The nanobody covered a patch of helices and loops on a nucleotidyltransferase domain-containing protein from Paenibacillus. An exposed leucine lay within this patch, with basic side chains on one flank and acidic ones on the other.

Target sequence: MKMIIFKVSGVLMKKEVSPDVLRSAKLFSEELLKRYLSIEQVLLFGSQVNGTAKPNSDIDILVIVHDYDEREAINREGFQIKYEIDQRIHFNAVTYEFNEPFIDRIRPGAVEIYSK

Starting nanobody: QVQLVESGGGLVQAGGSLRLACIASGRISDSYVMAWFRQAPGKEREFVAAIYWRSGRAYYGESVKGRFTISRDNAKNTVYLQMNRLKPEDTAVYFCAAADAMRGYTARADGYDFWGQGTQVTVSS

A model of the two together, with the target as the first chain:
Amino acid sequence: MKMIIFKVSGVLMKKEVSPDVLRSAKLFSEELLKRYLSIEQVLLFGSQVNGTAKPNSDIDILVIVHDYDEREAINREGFQIKYEIDQRIHFNAVTYEFNEPFIDRIRPGAVEIYSK
Amino acid sequence: QVQLVESGGGLVQAGGSLRLACIASGRISDSYVMAWFRQAPGKEREFVAAIYWRSGRAYYGESVKGRFTISRDNAKNTVYLQMNRLKPEDTAVYFCAAADAMRGYTARADGYDFWGQGTQVTVSS
Repeated sequence: MKMIIFKVSGVLMKKEVSPDVLRSAKLFSEELLKRYLSIEQVLLFGSQVNGTAKPNSDIDILVIVHDYDEREAINREGFQIKYEIDQRIHFNAVTYEFNEPFIDRIRPGAVEIYSK
Repeated sequence: QVQLVESGGGLVQAGGSLRLACIASGRISDSYVMAWFRQAPGKEREFVAAIYWRSGRAYYGESVKGRFTISRDNAKNTVYLQMNRLKPEDTAVYFCAAADAMRGYTARADGYDFWGQGTQVTVSS
């Protein structure tokens, strides 16, 4: 779990995420890692990390995968995985090779759940 | 349809090396992943290594990382597992496996559609 006691000198409360959201995101990441070999990074982004989350806000997760065929498989199979964990999860698997501008836009503001 | 035949197993002393080969007959799609699993008596099959046919990118289980190398030869439809610095804990039947990576579950044995018969590797202390 990436709860994170970040090394704070003062503040950084902007990126604080509720414990239940972090728990769900980490469980989702762990289940994917049990099934797929080429996941490089899992990011939490959107309202849950930018201070605009409401009680029923989606849990936006980006899964960065090296292998294109695994990207396709994750985007198909991940719905069953999220259903058993937290239905607020909205995930997308992407490859850095083809989605670099989007990834670069998301990563700076994201909370990292997993990194290879 | 893919048929897989492993070879290269045997008895070796700890610290030694072996090279396994898995020859595939039939058509291997570019979307396939080829893998090695192993099974010791009384244990579940353990992921050892995988290689993606299109890219040649390799992935390893934690217990073998740094000691084993998976490789492929597209022209011979063959996957190899070079096993160095062998330990008694590496003793197992080693299975070659194949799956279409687009169909999912490449880190798990139940994600693989095709299996060889296995080759025994025994590492004596």

All structures and binding outcomes here came from computed models of the complex, not from measurement. Numbering runs sequentially along each chain and follows no antibody scheme.

At the start, the binder's Phe47, Tyr52, Tyr59, Thr106 and Ala107 surrounded target Leu37. CDR2 reached target His66, Asp67, Asp69 and Glu70, while the CDR3 backbone hydrogen-bonded to that of target Arg35. Each design was made from the best so far, called the parent.

## Design 1: R57L and M102R

The model predicted greatly improved binding for R57L with M102R. In CDR2, Leu57 still rested against target His66 but lost the arginine's hydrogen bond to it. In CDR3, Arg102 kept the methionine's contact with target Asp69 and its backbone hydrogen bond to target Arg76. A positive charge near Asp69 may have helped, though the contacts did not explain the gain and neither mutation was tested alone. This design became the parent.

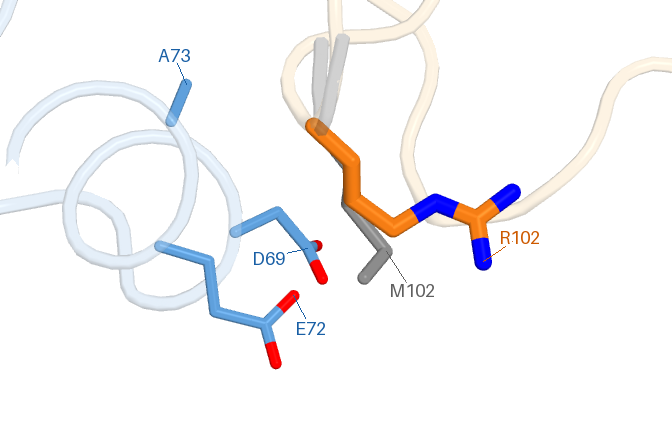
M102R is shown near target Asp69, Glu72 and Ala73, with the old side chain gray, the new one orange and target residues blue. Only one of the repeated predictions is pictured each time, with dashes for its possible hydrogen bonds; only those that persist from model to model count as bonds in the text.

## Design 2: T106L and A107Y

The computed effect of T106L with A107Y was strongly unfavorable. Both original residues had bonded to the backbone of target Arg35, and Thr106 also to target Leu37 and Glu70. The variant could not be placed reliably. Leucine has no hydroxyl, and two larger side chains may have crowded this close approach.

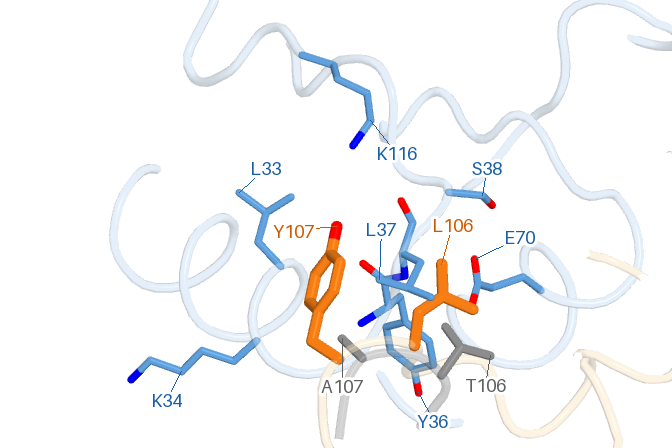
T106L and A107Y are overlaid on the parent's pose near target Tyr36, Leu37 and Glu70.

## Design 3: Y59H and R102T

Predicted affinity with Y59H and R102T was far below the parent's. Binder Tyr59 had lain against target Leu37, Ser38 and Lys116, and Arg102 against target Asp69. No dependable pose emerged, but a smaller ring, the lost charge or both could have been responsible.

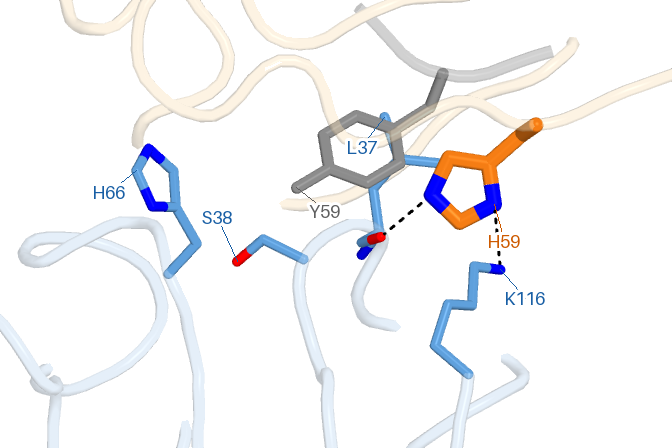
Y59H is shown with target Leu37, Ser38, His66 and Lys116.

## Design 4: D30T and Y52D

The D30T, Y52D variant was modelled as a much poorer binder. Asp30 in CDR1 had only grazed target Asp69, whereas Tyr52 had covered target Leu37, Ser38 and Asp67 and hydrogen-bonded to Glu70. The new arrangement was uncertain, but an aspartate there would probably be repelled by the target's carboxylates.

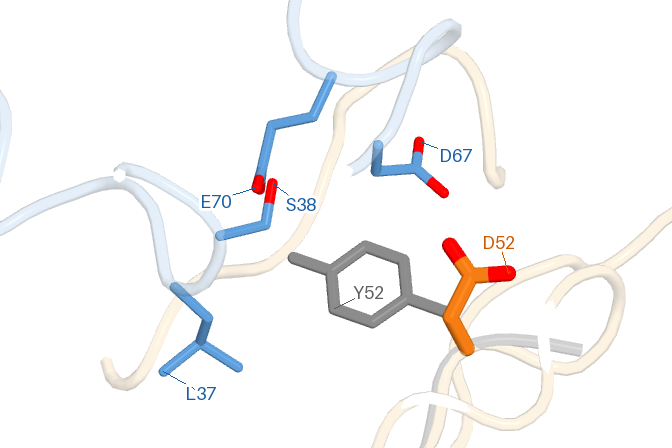
Y52D is superimposed on the parent's pose beside target Leu37, Ser38, Asp67 and Glu70.

## Design 5: A50M and R108E

For A50M with R108E, the model gave severely impaired binding. Binder Arg108 had lain against target Lys34 and Arg35, so reversing its charge looked attractive, yet no credible complex resulted. Binder Ala50 had just reached target Leu37, and methionine may not have fitted there. Losing the arginine's packing may also have mattered.

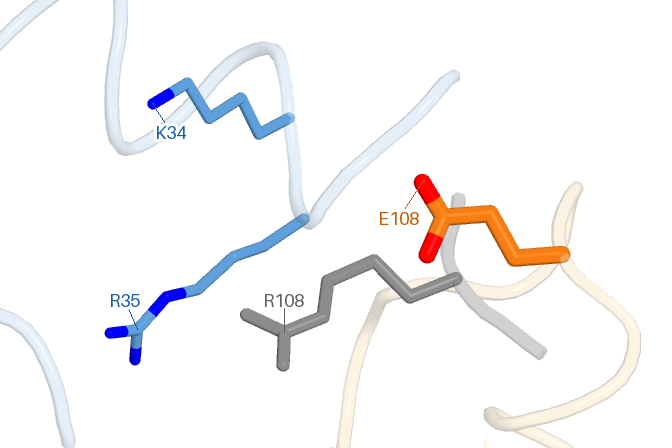
R108E is shown beside target Lys34 and Arg35.

## Design 6: L57R and T106S

The predicted effect of L57R with T106S was favorable. The restored Arg57 stayed against target His66 and now formed a salt bridge with target Glu40. Ser106 kept the threonine's hydrogen bonds to target Arg35, Leu37 and Glu70, while giving up its packing against Glu70.

Nearby, binder Tyr52 gained a hydrogen bond to the backbone of target Ser38, and Tyr59 gained one to target Glu40, although binder Ser31 lost contact with target Asp69. The richer polar network plausibly explained the gain, which could not be assigned to either mutation alone. This design became the parent, retaining Arg102.

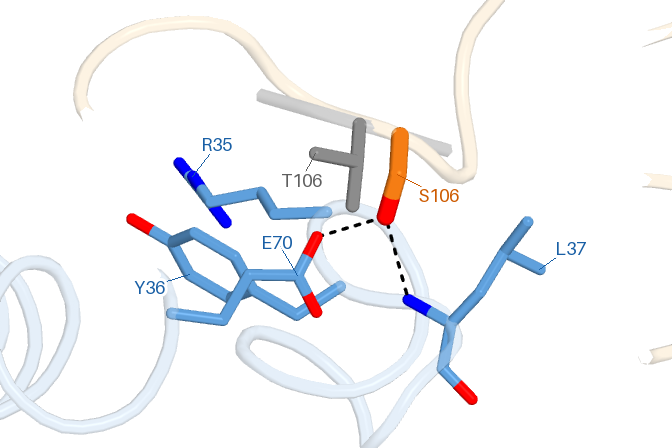
T106S is shown with target Arg35, Tyr36, Leu37 and Glu70.

## Design 7: Y59N and R108K

With Y59N and R108K, computed affinity fell far below the new parent's. No trustworthy pose was found. Lysine preserved the charge beside target Lys34 and Arg35, though not the arginine's shape. Asparagine was probably too short to replace Tyr59, which had spanned target Leu37, Ser38, Glu40 and Lys116.

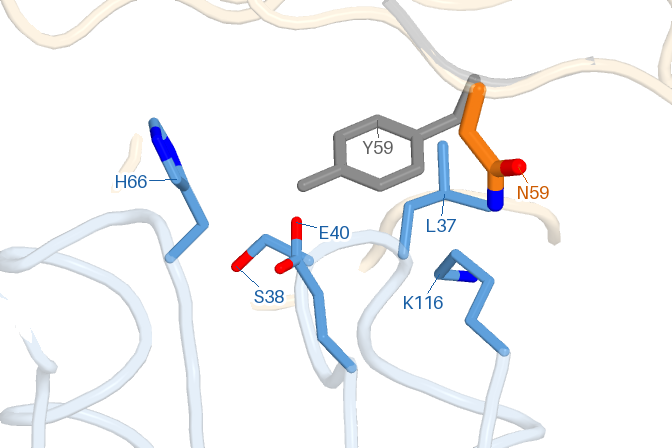
Y59N is overlaid on the parent's pose near target Leu37, Ser38, Glu40 and Lys116.

## Design 8: Y52H and Y105I

The Y52H, Y105I variant behaved in the model as a badly compromised binder. His52 merely brushed target Asp67, losing the tyrosine's bonds to Ser38 and Glu70. Binder Tyr105 had contacted target Arg35, Tyr36 and Glu77, whereas Ile105 sat against Leu37, Asp67 and Glu70. CDR3 had apparently shifted, and despite some new hydrogen bonds, the salt bridge from binder Arg54 to target Asp69 disappeared.

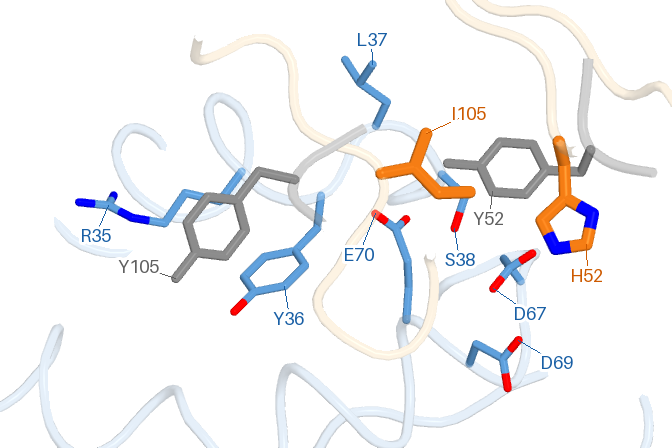
Y52H and Y105I are shown with target Arg35, Tyr36, Leu37, Asp67 and Glu70.

## Design 9: Y105F and Y112M

Modelling Y105F with Y112M indicated much weaker binding. Phenylalanine lacks the hydroxyl that probably linked Tyr105 to target Glu77. Binder Tyr112 had scarcely met target Leu37 but may have supported the fold of CDR3. Without a reliable pose, both explanations remained open.

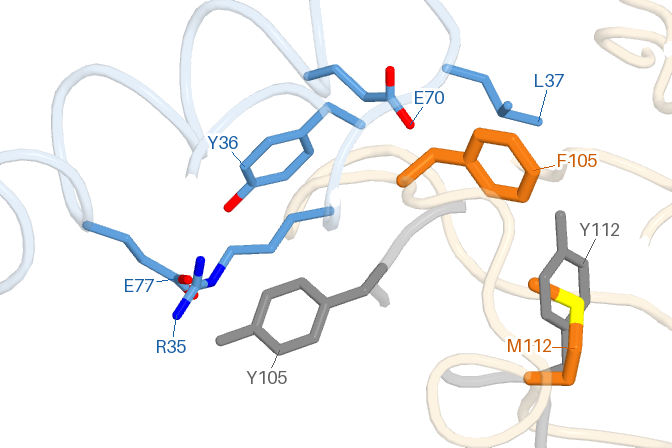
Y105F and Y112M are placed on the parent's pose near target Arg35, Tyr36, Leu37 and Glu77.

## Design 10: Y52N and R54H

Y52N with R54H had a strongly adverse predicted effect. Binder Arg54 had formed salt bridges with target Asp67 and Asp69, next to the surface covered by Tyr52. The variant's placement was unresolved, but a mostly neutral histidine and a small asparagine would be expected to sacrifice both charge pairing and packing.

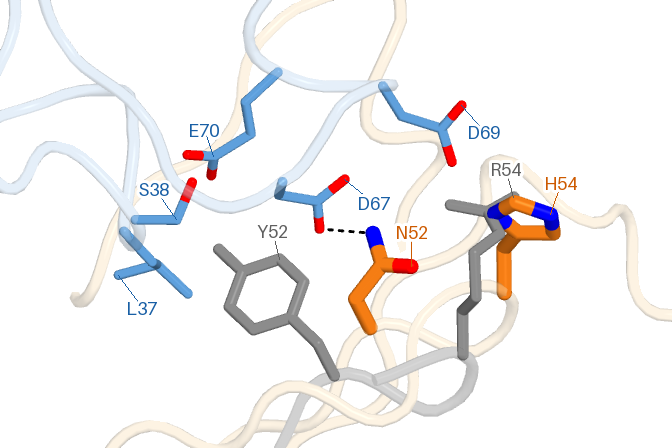
Y52N and R54H are shown with target Leu37, Asp67, Asp69 and Glu70.

## Design 11: Y105K and S106L

The Y105K, S106L variant's expected affinity was far lower than the parent's. The model settled on no clear pose. Lysine may have been repelled by target Arg35, where the tyrosine ring had lain, and leucine could not supply the serine's hydroxyl toward target Glu70.

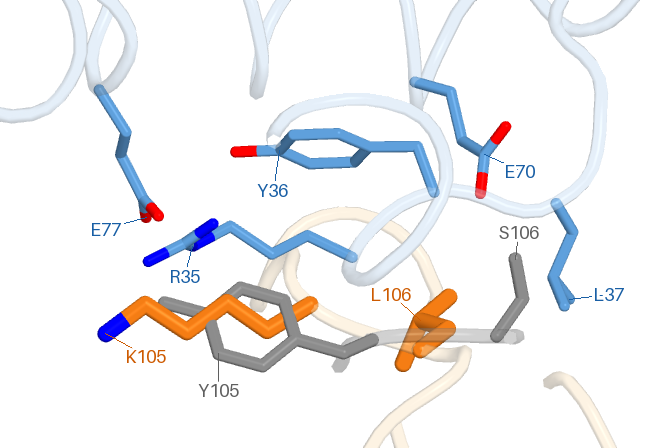
Y105K and S106L are shown with target Arg35, Leu37, Glu70 and Glu77.

## Design 12: Y105E and R108H

Y105E with R108H produced a much worse binder in the prediction. Both original side chains had leaned on target Arg35, and their replacements could not be located with confidence. Glutamate might complement that arginine, but it offered no ring for target Tyr36 and could repel target Glu77.

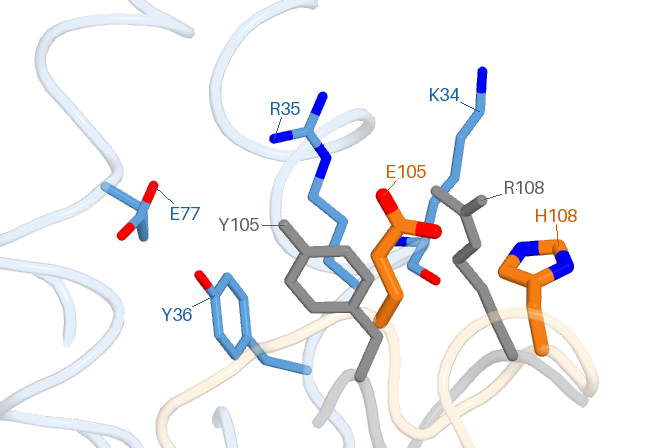
Y105E and R108H are shown with target Lys34, Arg35, Tyr36 and Glu77.

## Design 13: R57K and R108Y

The model returned sharply impaired binding for R57K with R108Y. Lys57 preserved the salt bridge to target Glu40 and the contact with His66. Tyr108, however, only skimmed target Lys34 and left Arg35, while binder Tyr105 lost its hold on target Glu77. This suggested that the damage lay mainly in CDR3.

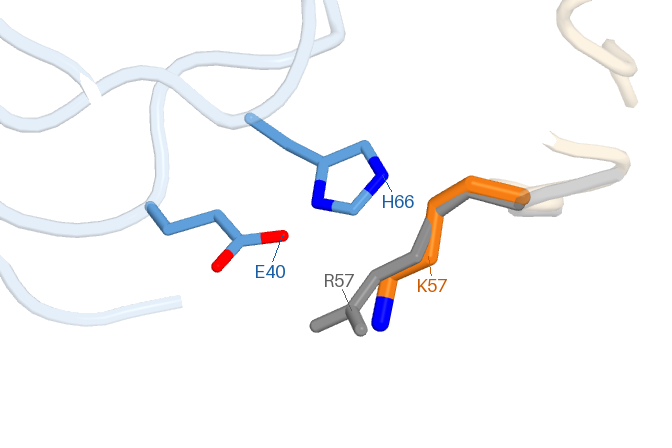
R57K is shown beside target Glu40 and His66.

## Design 14: Y52F and S106P

The modelled effect of Y52F with S106P was highly unfavorable. Both new residues still touched target Leu37 and Glu70, but the hydrogen bonds from both positions vanished, as did the one from binder Tyr105 to target Glu77. Both mutations removed a hydroxyl, and proline also lacks a backbone NH. Packing alone appeared insufficient here.

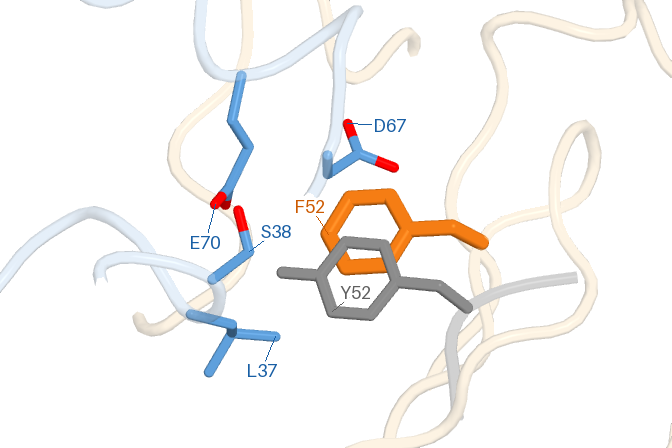
Y52F is shown with target Leu37, Ser38, Asp67 and Glu70.

## Design 15: Y52H and R54H

Y52H with R54H left predicted affinity far below the parent's. No convincing complex formed in the model. The histidines probably lacked the reach of Tyr52 toward target Ser38 and Glu70, and the steady charge of Arg54 toward target Asp67 and Asp69.

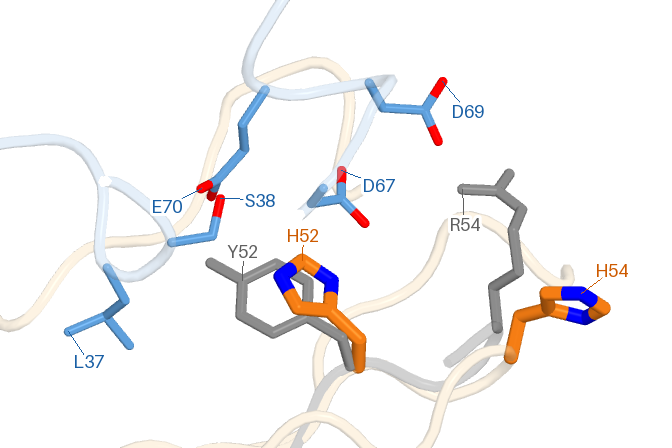
Y52H and R54H are overlaid on the parent's pose near target Ser38, Asp67, Asp69 and Glu70.

## Design 16: Y105R and S106L

The Y105R, S106L variant was computed to be a far weaker binder. Its pose was uncertain. Arginine would bring a like charge toward target Arg35, while leucine again removed the small polar side chain beside target Leu37 and Glu70.

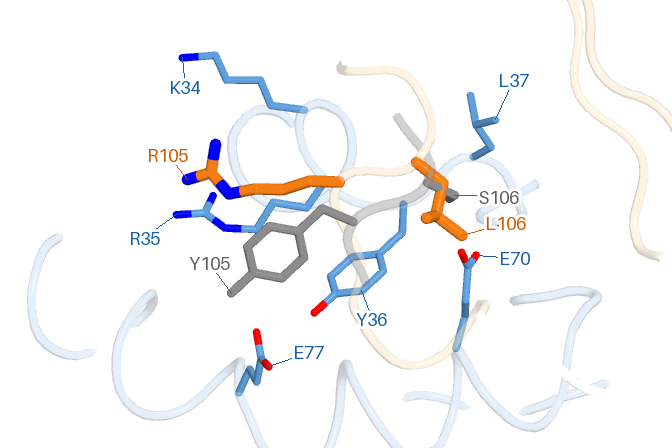
Y105R and S106L are superimposed on the parent's pose near target Arg35, Leu37, Glu70 and Glu77.

## What the predictions favored

Design 6 was the best overall. It differed from the start only by M102R and T106S, and it was predicted to bind far better, with a confidently modelled interface.

Final nanobody: QVQLVESGGGLVQAGGSLRLACIASGRISDSYVMAWFRQAPGKEREFVAAIYWRSGRAYYGESVKGRFTISRDNAKNTVYLQMNRLKPEDTAVYFCAAADARRGYSARADGYDFWGQGTQVTVSS

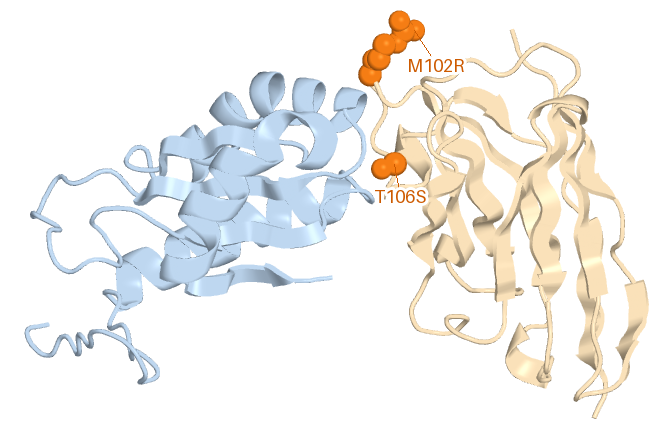
The final complex is shown with the target pale blue, the binder pale orange and side chains that differ from the start as orange spheres.

Because mutations came in pairs, preferences at single positions remained inferences. The predictions favored aromatic binder residues at 47, 52 and 59 around target Leu37, with the two tyrosines also bonding to Ser38, Glu70 and Glu40, although Phe47 was never varied. They favored arginines at binder positions 54, 57 and 102, facing the target's acidic Asp67, Asp69 and Glu40.

In CDR3, they favored Tyr105 reaching target Glu77, a small hydroxyl-bearing residue at 106 and alanine at 107 against the target backbone, and Arg108 despite the like charge nearby. The changes to avoid were those that removed interface tyrosines or their hydroxyls, replaced Arg54 or Arg108, added bulk at 50, 106 or 107, or put proline at 106.